Scientist: The target is a GUN4-like domain-containing protein: MSIKQAQEPTSLNVKILEFKIFDKTTGKVYYSGTLYPPINYTKLETLLKAQMFKEADEETDRVMLAVANRQSEGWLREEDAEKFPCKELRTIDNLWLKYSQGKFGISVQQEIYKNLGGTKQFDWNVWRSFGDRVGWRKDDSWLIYSDLNFSLSAPTGHLPVGMGVSGDGIRDSSLLSRHVECNP

The starting minibinder is: MTDEELEDLFFMFLWRFERMLRRNGIRPSDRSFRLILARFRRFLEENGFPPLTDEQERKFRRLYERLAR

Colleague: All structures and outcomes here are a model's predictions, plausible but unconfirmed by measurement.

Scientist: What happens on mutating the binder's phenylalanine 43 and asparagine 47 to histidine?

Colleague: Predicted binding is improved, making this the working design. In helix 2, His43 retains phenylalanine's contact with target Asp168 and adds a backbone hydrogen bond, while position 47 loses its bond to target Arg171. Either mutation could be responsible.

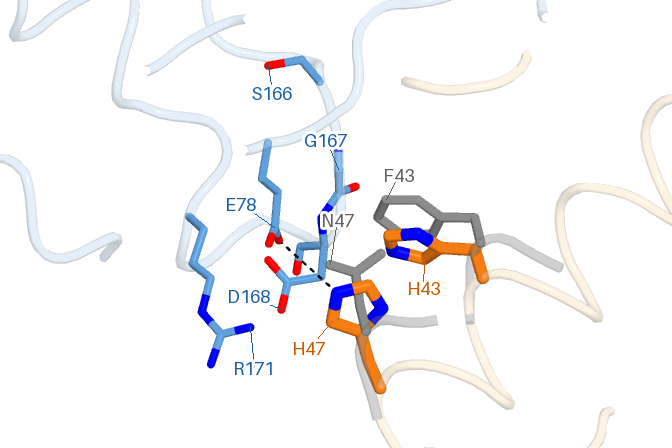
Phenylalanine 43 and asparagine 47 to histidine, with old side chains gray, new ones orange, and target residues, including Asp168 and Arg171, blue. Throughout, dashed lines are the polar contacts of just the one model drawn; some don't hold up in repeat predictions, and the text doesn't count them.

Scientist: And arginine 22 to tryptophan, with arginine 69 to glutamine?

Colleague: That ranks lower and is dropped. Arg22 in helix 1 pairs with target Glu58, whereas tryptophan only grazes target Lys54. Position 69 has no lasting contact either way, so the lost salt bridge probably matters more.

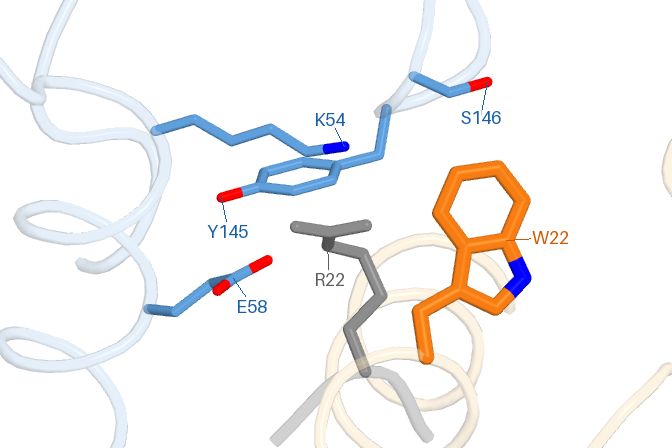
Arginine 22 to tryptophan, with target Lys54 and Glu58.

Scientist: What about phenylalanine 17 to alanine and phenylalanine 49 to histidine?

Colleague: This step ranks higher, and both carry forward. Neither new residue holds onto the target. Binder Arg16 gains a hydrogen bond to target Gly74's backbone, but the contacts offer no clear explanation.

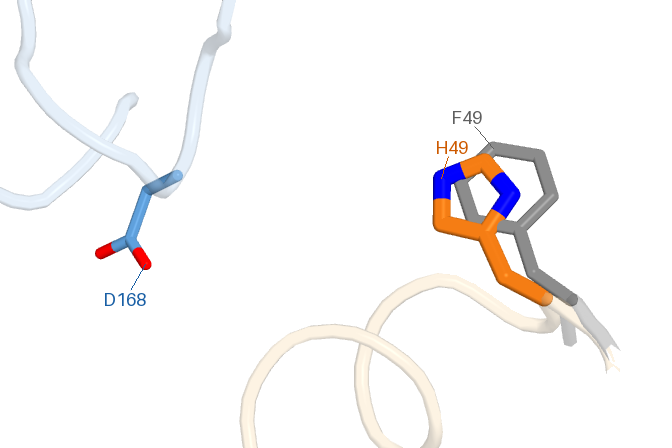
Phenylalanine 49 to histidine, with target Asp168.

Scientist: Tryptophan 15 to tyrosine?

Colleague: Predicted binding is greatly reduced, so tryptophan stays. From the middle of helix 1, it lies against target Trp136 and Trp142 and hydrogen-bonds to target Leu143's backbone. Tyrosine loses these contacts, suggesting that the pocket needs the larger ring system and its NH donor.

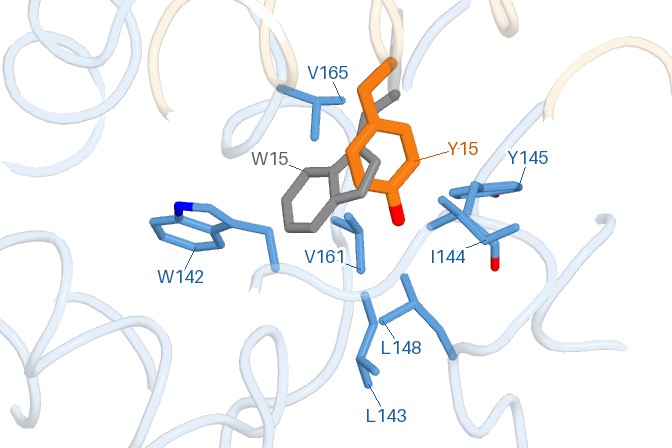
Tryptophan 15 to tyrosine, with target Trp142, Leu143 and Tyr145.

Scientist: How does arginine 39 to serine fare?

Colleague: It ranks lower and is discarded. Arginine reaches from helix 2 to rest on target Trp75 and hydrogen-bond to target Glu73's backbone. Serine seems too short, losing the bond and merely brushing the ring.

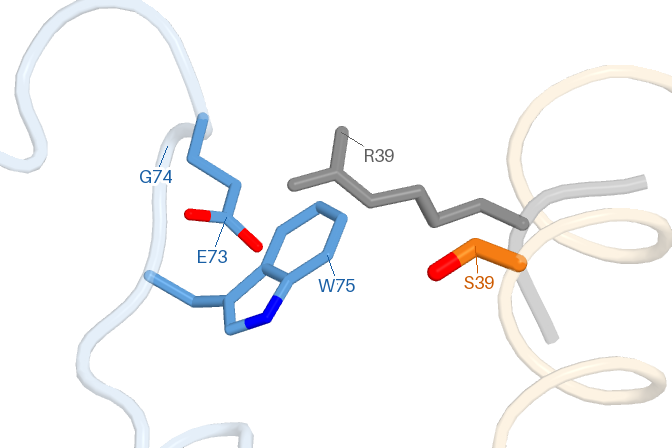
Arginine 39 to serine, with target Glu73 and Trp75.

Scientist: Glutamate 5 to aspartate, methionine 20 to glutamine and isoleucine 36 to leucine?

Colleague: Together they are predicted to boost binding, and they join the working design. Asp5 stays against target Trp124 and adds a salt bridge to target Arg128. Gln20's amide donates a hydrogen bond to target Gly74's backbone, which methionine cannot do. Leu36 makes no consistent contact. The polar gains may help, though neither is isolated.

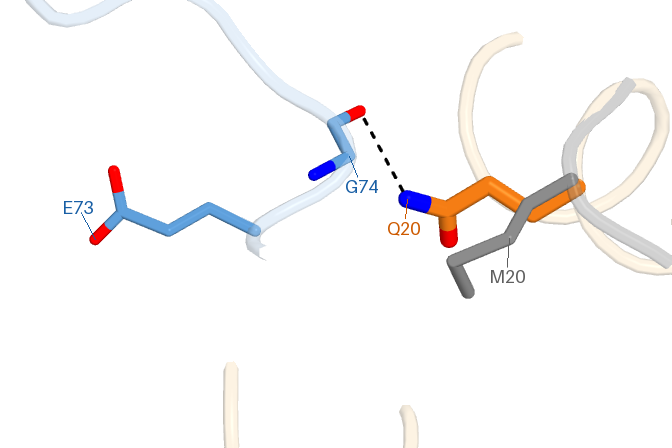
Methionine 20 to glutamine, with target Glu73 and Gly74.

Scientist: What of aspartate 8 to alanine with tryptophan 15 to histidine?

Colleague: The pair ranks far lower and is dropped. Ala8 gives up salt bridges to target Arg128 and Arg137 and a hydrogen bond to target Trp142. His15 still bonds to target Leu143 but loses much of tryptophan's packing, so a donor alone may be insufficient.

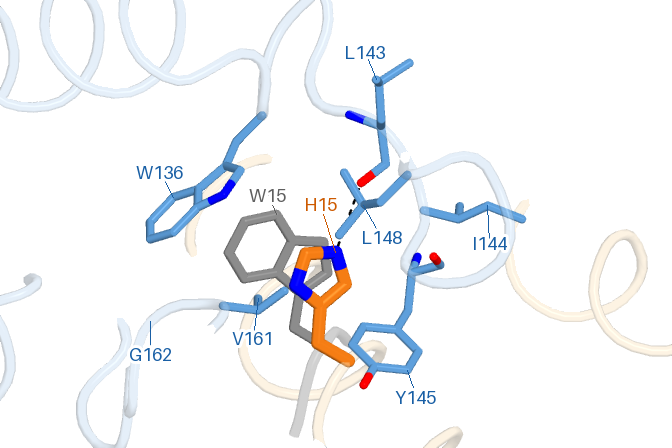
Tryptophan 15 to histidine, with target Trp136, Leu143 and Tyr145.

Scientist: Methionine 12 to glycine and glutamine 20 to leucine?

Colleague: Predicted binding is sharply reduced, so neither stays. Glycine removes the side chain lying against target Trp127, Trp142 and Val165, and may also loosen the helix. Leu20 touches target Gly74 but lacks glutamine's hydrogen bond.

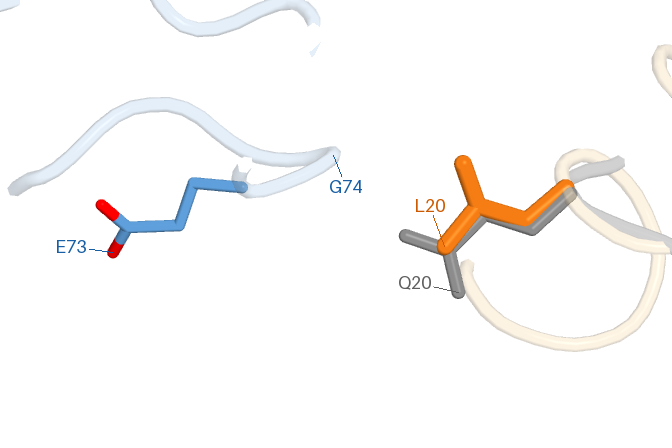
Glutamine 20 to leucine, with target Glu73 and Gly74.

Scientist: And aspartate 5 back to glutamate, with arginine 16 to glutamate?

Colleague: This step ranks much lower and is set aside. Position 5 loses its salt bridge to target Arg128, and position 16 its bridge to target Asp61. Glu16 finds new backbone hydrogen bonds, but its negative charge probably suits this acidic neighborhood poorly.

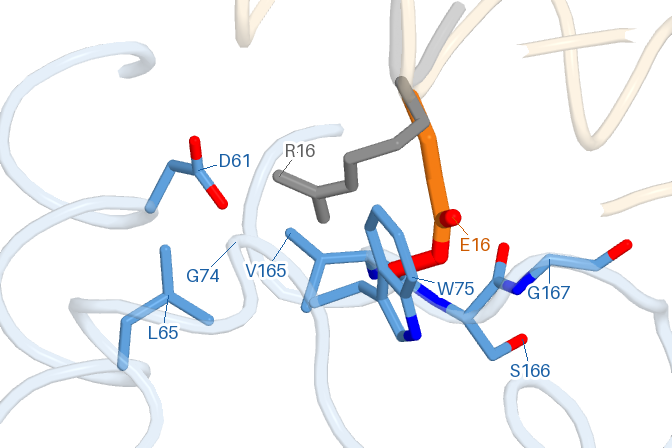
Arginine 16 to glutamate, with target Asp61, Ser166 and Gly167.

Scientist: Phenylalanine 11 to tyrosine, plus asparagine 24 to histidine?

Colleague: Predicted binding is essentially unchanged, and the working design stands. Tyr11 keeps target Trp142 while losing target Leu143 and Ile144, so the aromatic contact may be enough. Position 24 gives up only glancing contacts.

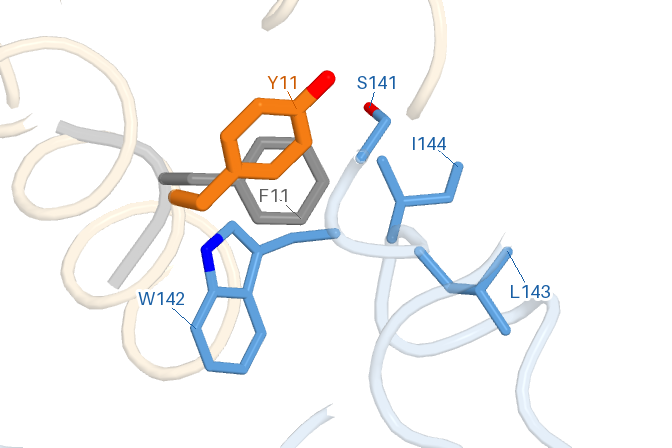
Phenylalanine 11 to tyrosine, with target Trp142, Leu143 and Ile144.

Scientist: What about asparagine 24 to tyrosine?

Colleague: It ranks about the same and is not adopted. Asparagine only skims target Leu12 and Asn13, and tyrosine finds no stable partner. Binder Gln20 also loses its hydrogen bond, suggesting that bond is dispensable.

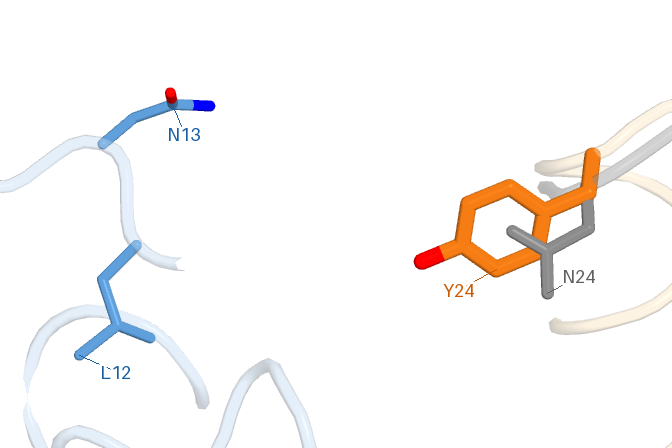
Asparagine 24 to tyrosine, with target Leu12 and Asn13.

Scientist: Aspartate 8 to lysine, arginine 22 to tyrosine and histidine 47 to phenylalanine?

Colleague: They rank far lower and are discarded. The binder cannot be placed reliably, so its new contacts are unknown. In the earlier arrangement, lysine would face the positive target Arg128 and Arg137, and tyrosine would forfeit the salt bridge to target Glu58.

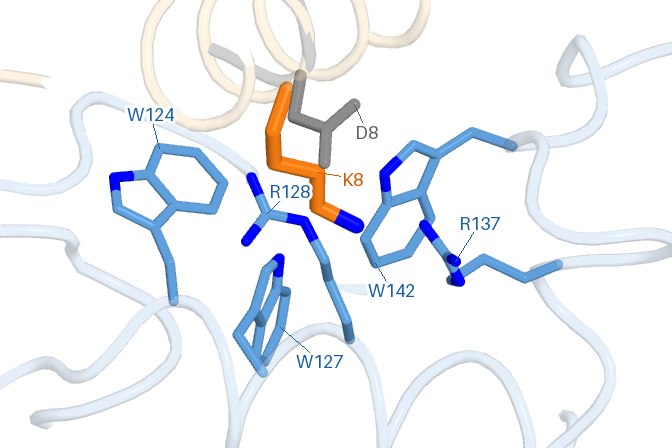
Aspartate 8 to lysine, overlaid on the earlier pose, with target Arg128 and Arg137.

Scientist: And aspartate 8 to serine?

Colleague: Predicted binding is improved, and serine enters the working design. It still nestles against target Trp124 and Trp142 and hydrogen-bonds to the latter, while a hydrogen bond to target Arg128 replaces the salt bridges. A small polar group apparently suffices without a charge.

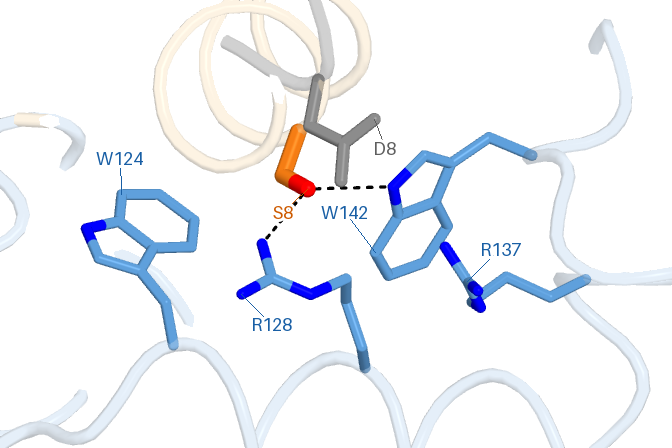
Aspartate 8 to serine, with target Trp124, Arg128 and Trp142.

Scientist: Arginine 16 to proline with serine 32 to threonine?

Colleague: Predicted binding is roughly unchanged, so neither is kept. Proline loses the salt bridge to target Asp61 but stays against target Trp75, while Thr32 gains contact with target Leu12. Proline usually strains a helix, and the contacts don't fully explain this tolerance.

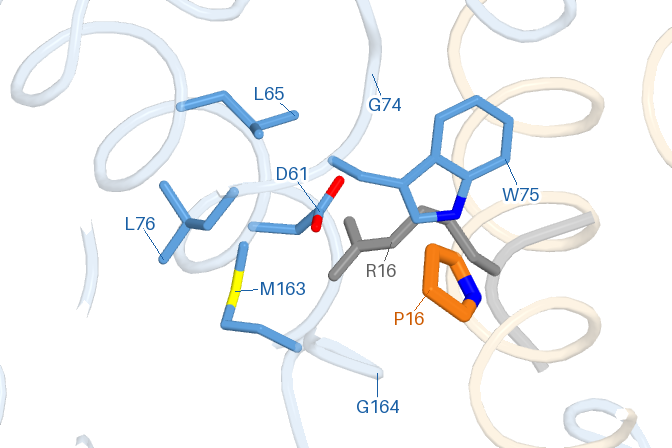
Arginine 16 to proline, with target Asp61 and Trp75.

Scientist: How about glutamate 4 to aspartate, tryptophan 15 to arginine and arginine 16 to alanine?

Colleague: These mutations are predicted to diminish binding and are dropped. Asp4 loses the salt bridge to target Arg128, and Ala16 the one to target Asp61. Arg15 preserves contacts with target Trp136, Trp142 and Leu143 but not Tyr145 or Val161, perhaps filling the pocket only partly.

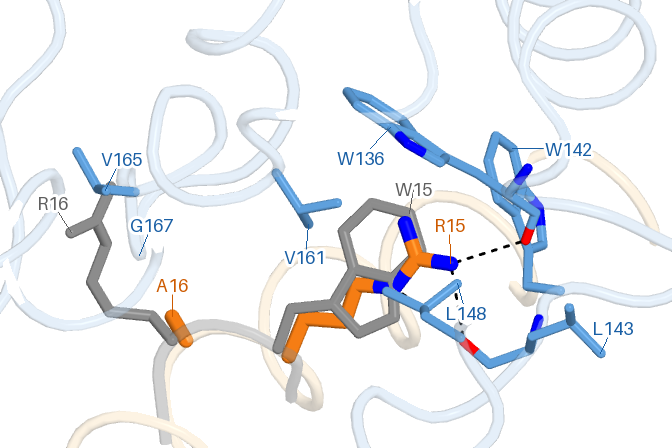
Tryptophan 15 to arginine and arginine 16 to alanine, with target Trp136, Trp142 and Val165.

Scientist: Aspartate 5 to isoleucine, phenylalanine 11 to valine and histidine 47 to glutamate?

Colleague: That step ranks far lower, leaving the working design as it is. Ile5 cannot form aspartate's salt bridge to target Arg128, and Val11 touches only target Trp142, with no aromatic ring to offer. Position 47 remains peripheral, so the helix 1 mutations are likelier causes.

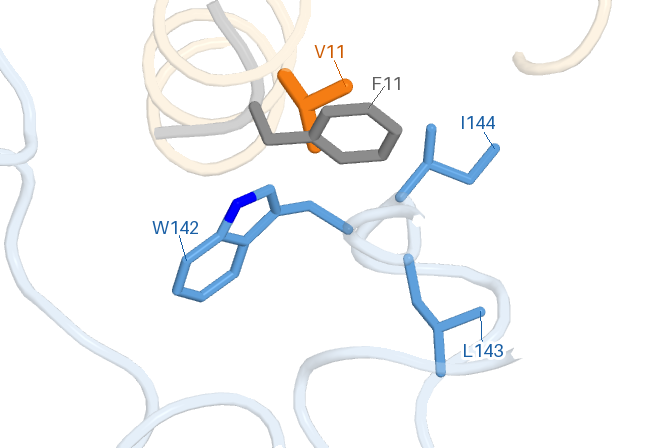
Phenylalanine 11 to valine, with target Trp142, Leu143 and Ile144.

Scientist: Serine 8 to arginine and leucine 14 to tyrosine?

Colleague: Predicted binding is strongly reduced, and both are rejected. Arg8 loses serine's hydrogen bonds, Tyr14 finds no regular partner, and the binder shifts, separating its Phe11 from target Trp142. A long, positive side chain near target Arg128 may force that move.

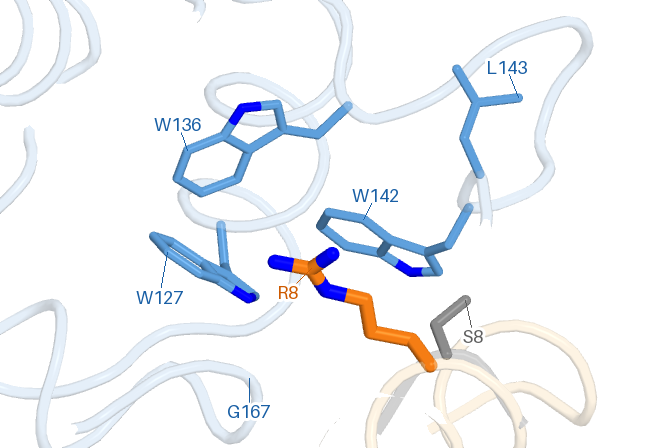
Serine 8 to arginine, with the old binder overlaid on the new pose beside target Trp127 and Trp142.

Scientist: Phenylalanine 11 to tyrosine with arginine 23 to leucine?

Colleague: They rank about level with the working design and are not retained. Tyr11 again keeps target Trp142. Leu23 loses the salt bridge to target Asp61, possibly offset by a new one between binder Arg22 and target Glu55.

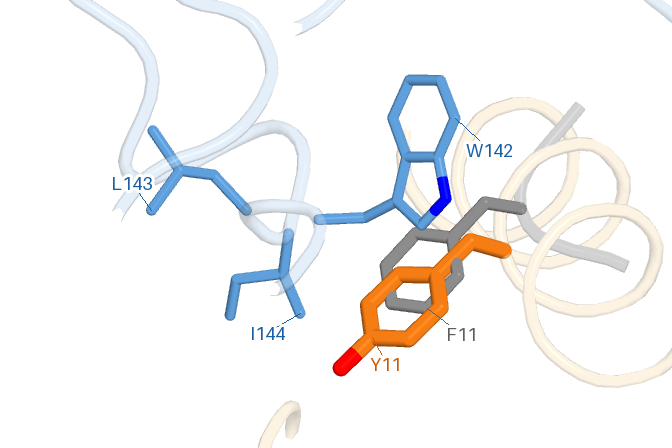
Phenylalanine 11 to tyrosine, with target Trp142 and Leu143.

Scientist: Which design ranks highest overall?

Colleague: The one carrying Asp5, Ser8, Ala17, Gln20, Leu36, His43, His47 and His49. It ranks far above the start, with a confidently predicted interface: MTDEDLESLFFMFLWRAERQLRRNGIRPSDRSFRLLLARFRRHLEEHGHPPLTDEQERKFRRLYERLAR

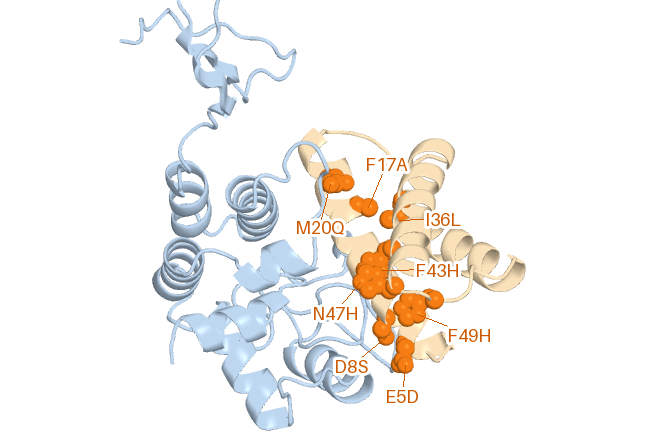
The final complex, with target pale blue, binder pale orange and side chains that differ from the start as orange spheres.

Scientist: So what does this target want from a binder?

Colleague: The predictions favor an interface carried by helix 1, with Trp15 in the pocket lined by target Trp136, Trp142 and Tyr145. An aromatic ring at binder position 11 and a hydrophobic side chain like methionine at 12 appear to support it, though that evidence comes from combined mutations.

They also favor small, polar serine at 8, acidic residues at 4 and 5 facing target Arg128, and arginines such as 19 and 22 facing the target's acidic Asp57, Glu58 and Asp61. From helix 2, long Arg39 reaches target Trp75, and His43 offers a hydrogen bond to the target's backbone.

They argue against smaller rings at 15 and serine at 39 and, less directly, against long positive side chains at 8, glycine at 12 and negative charge at 16.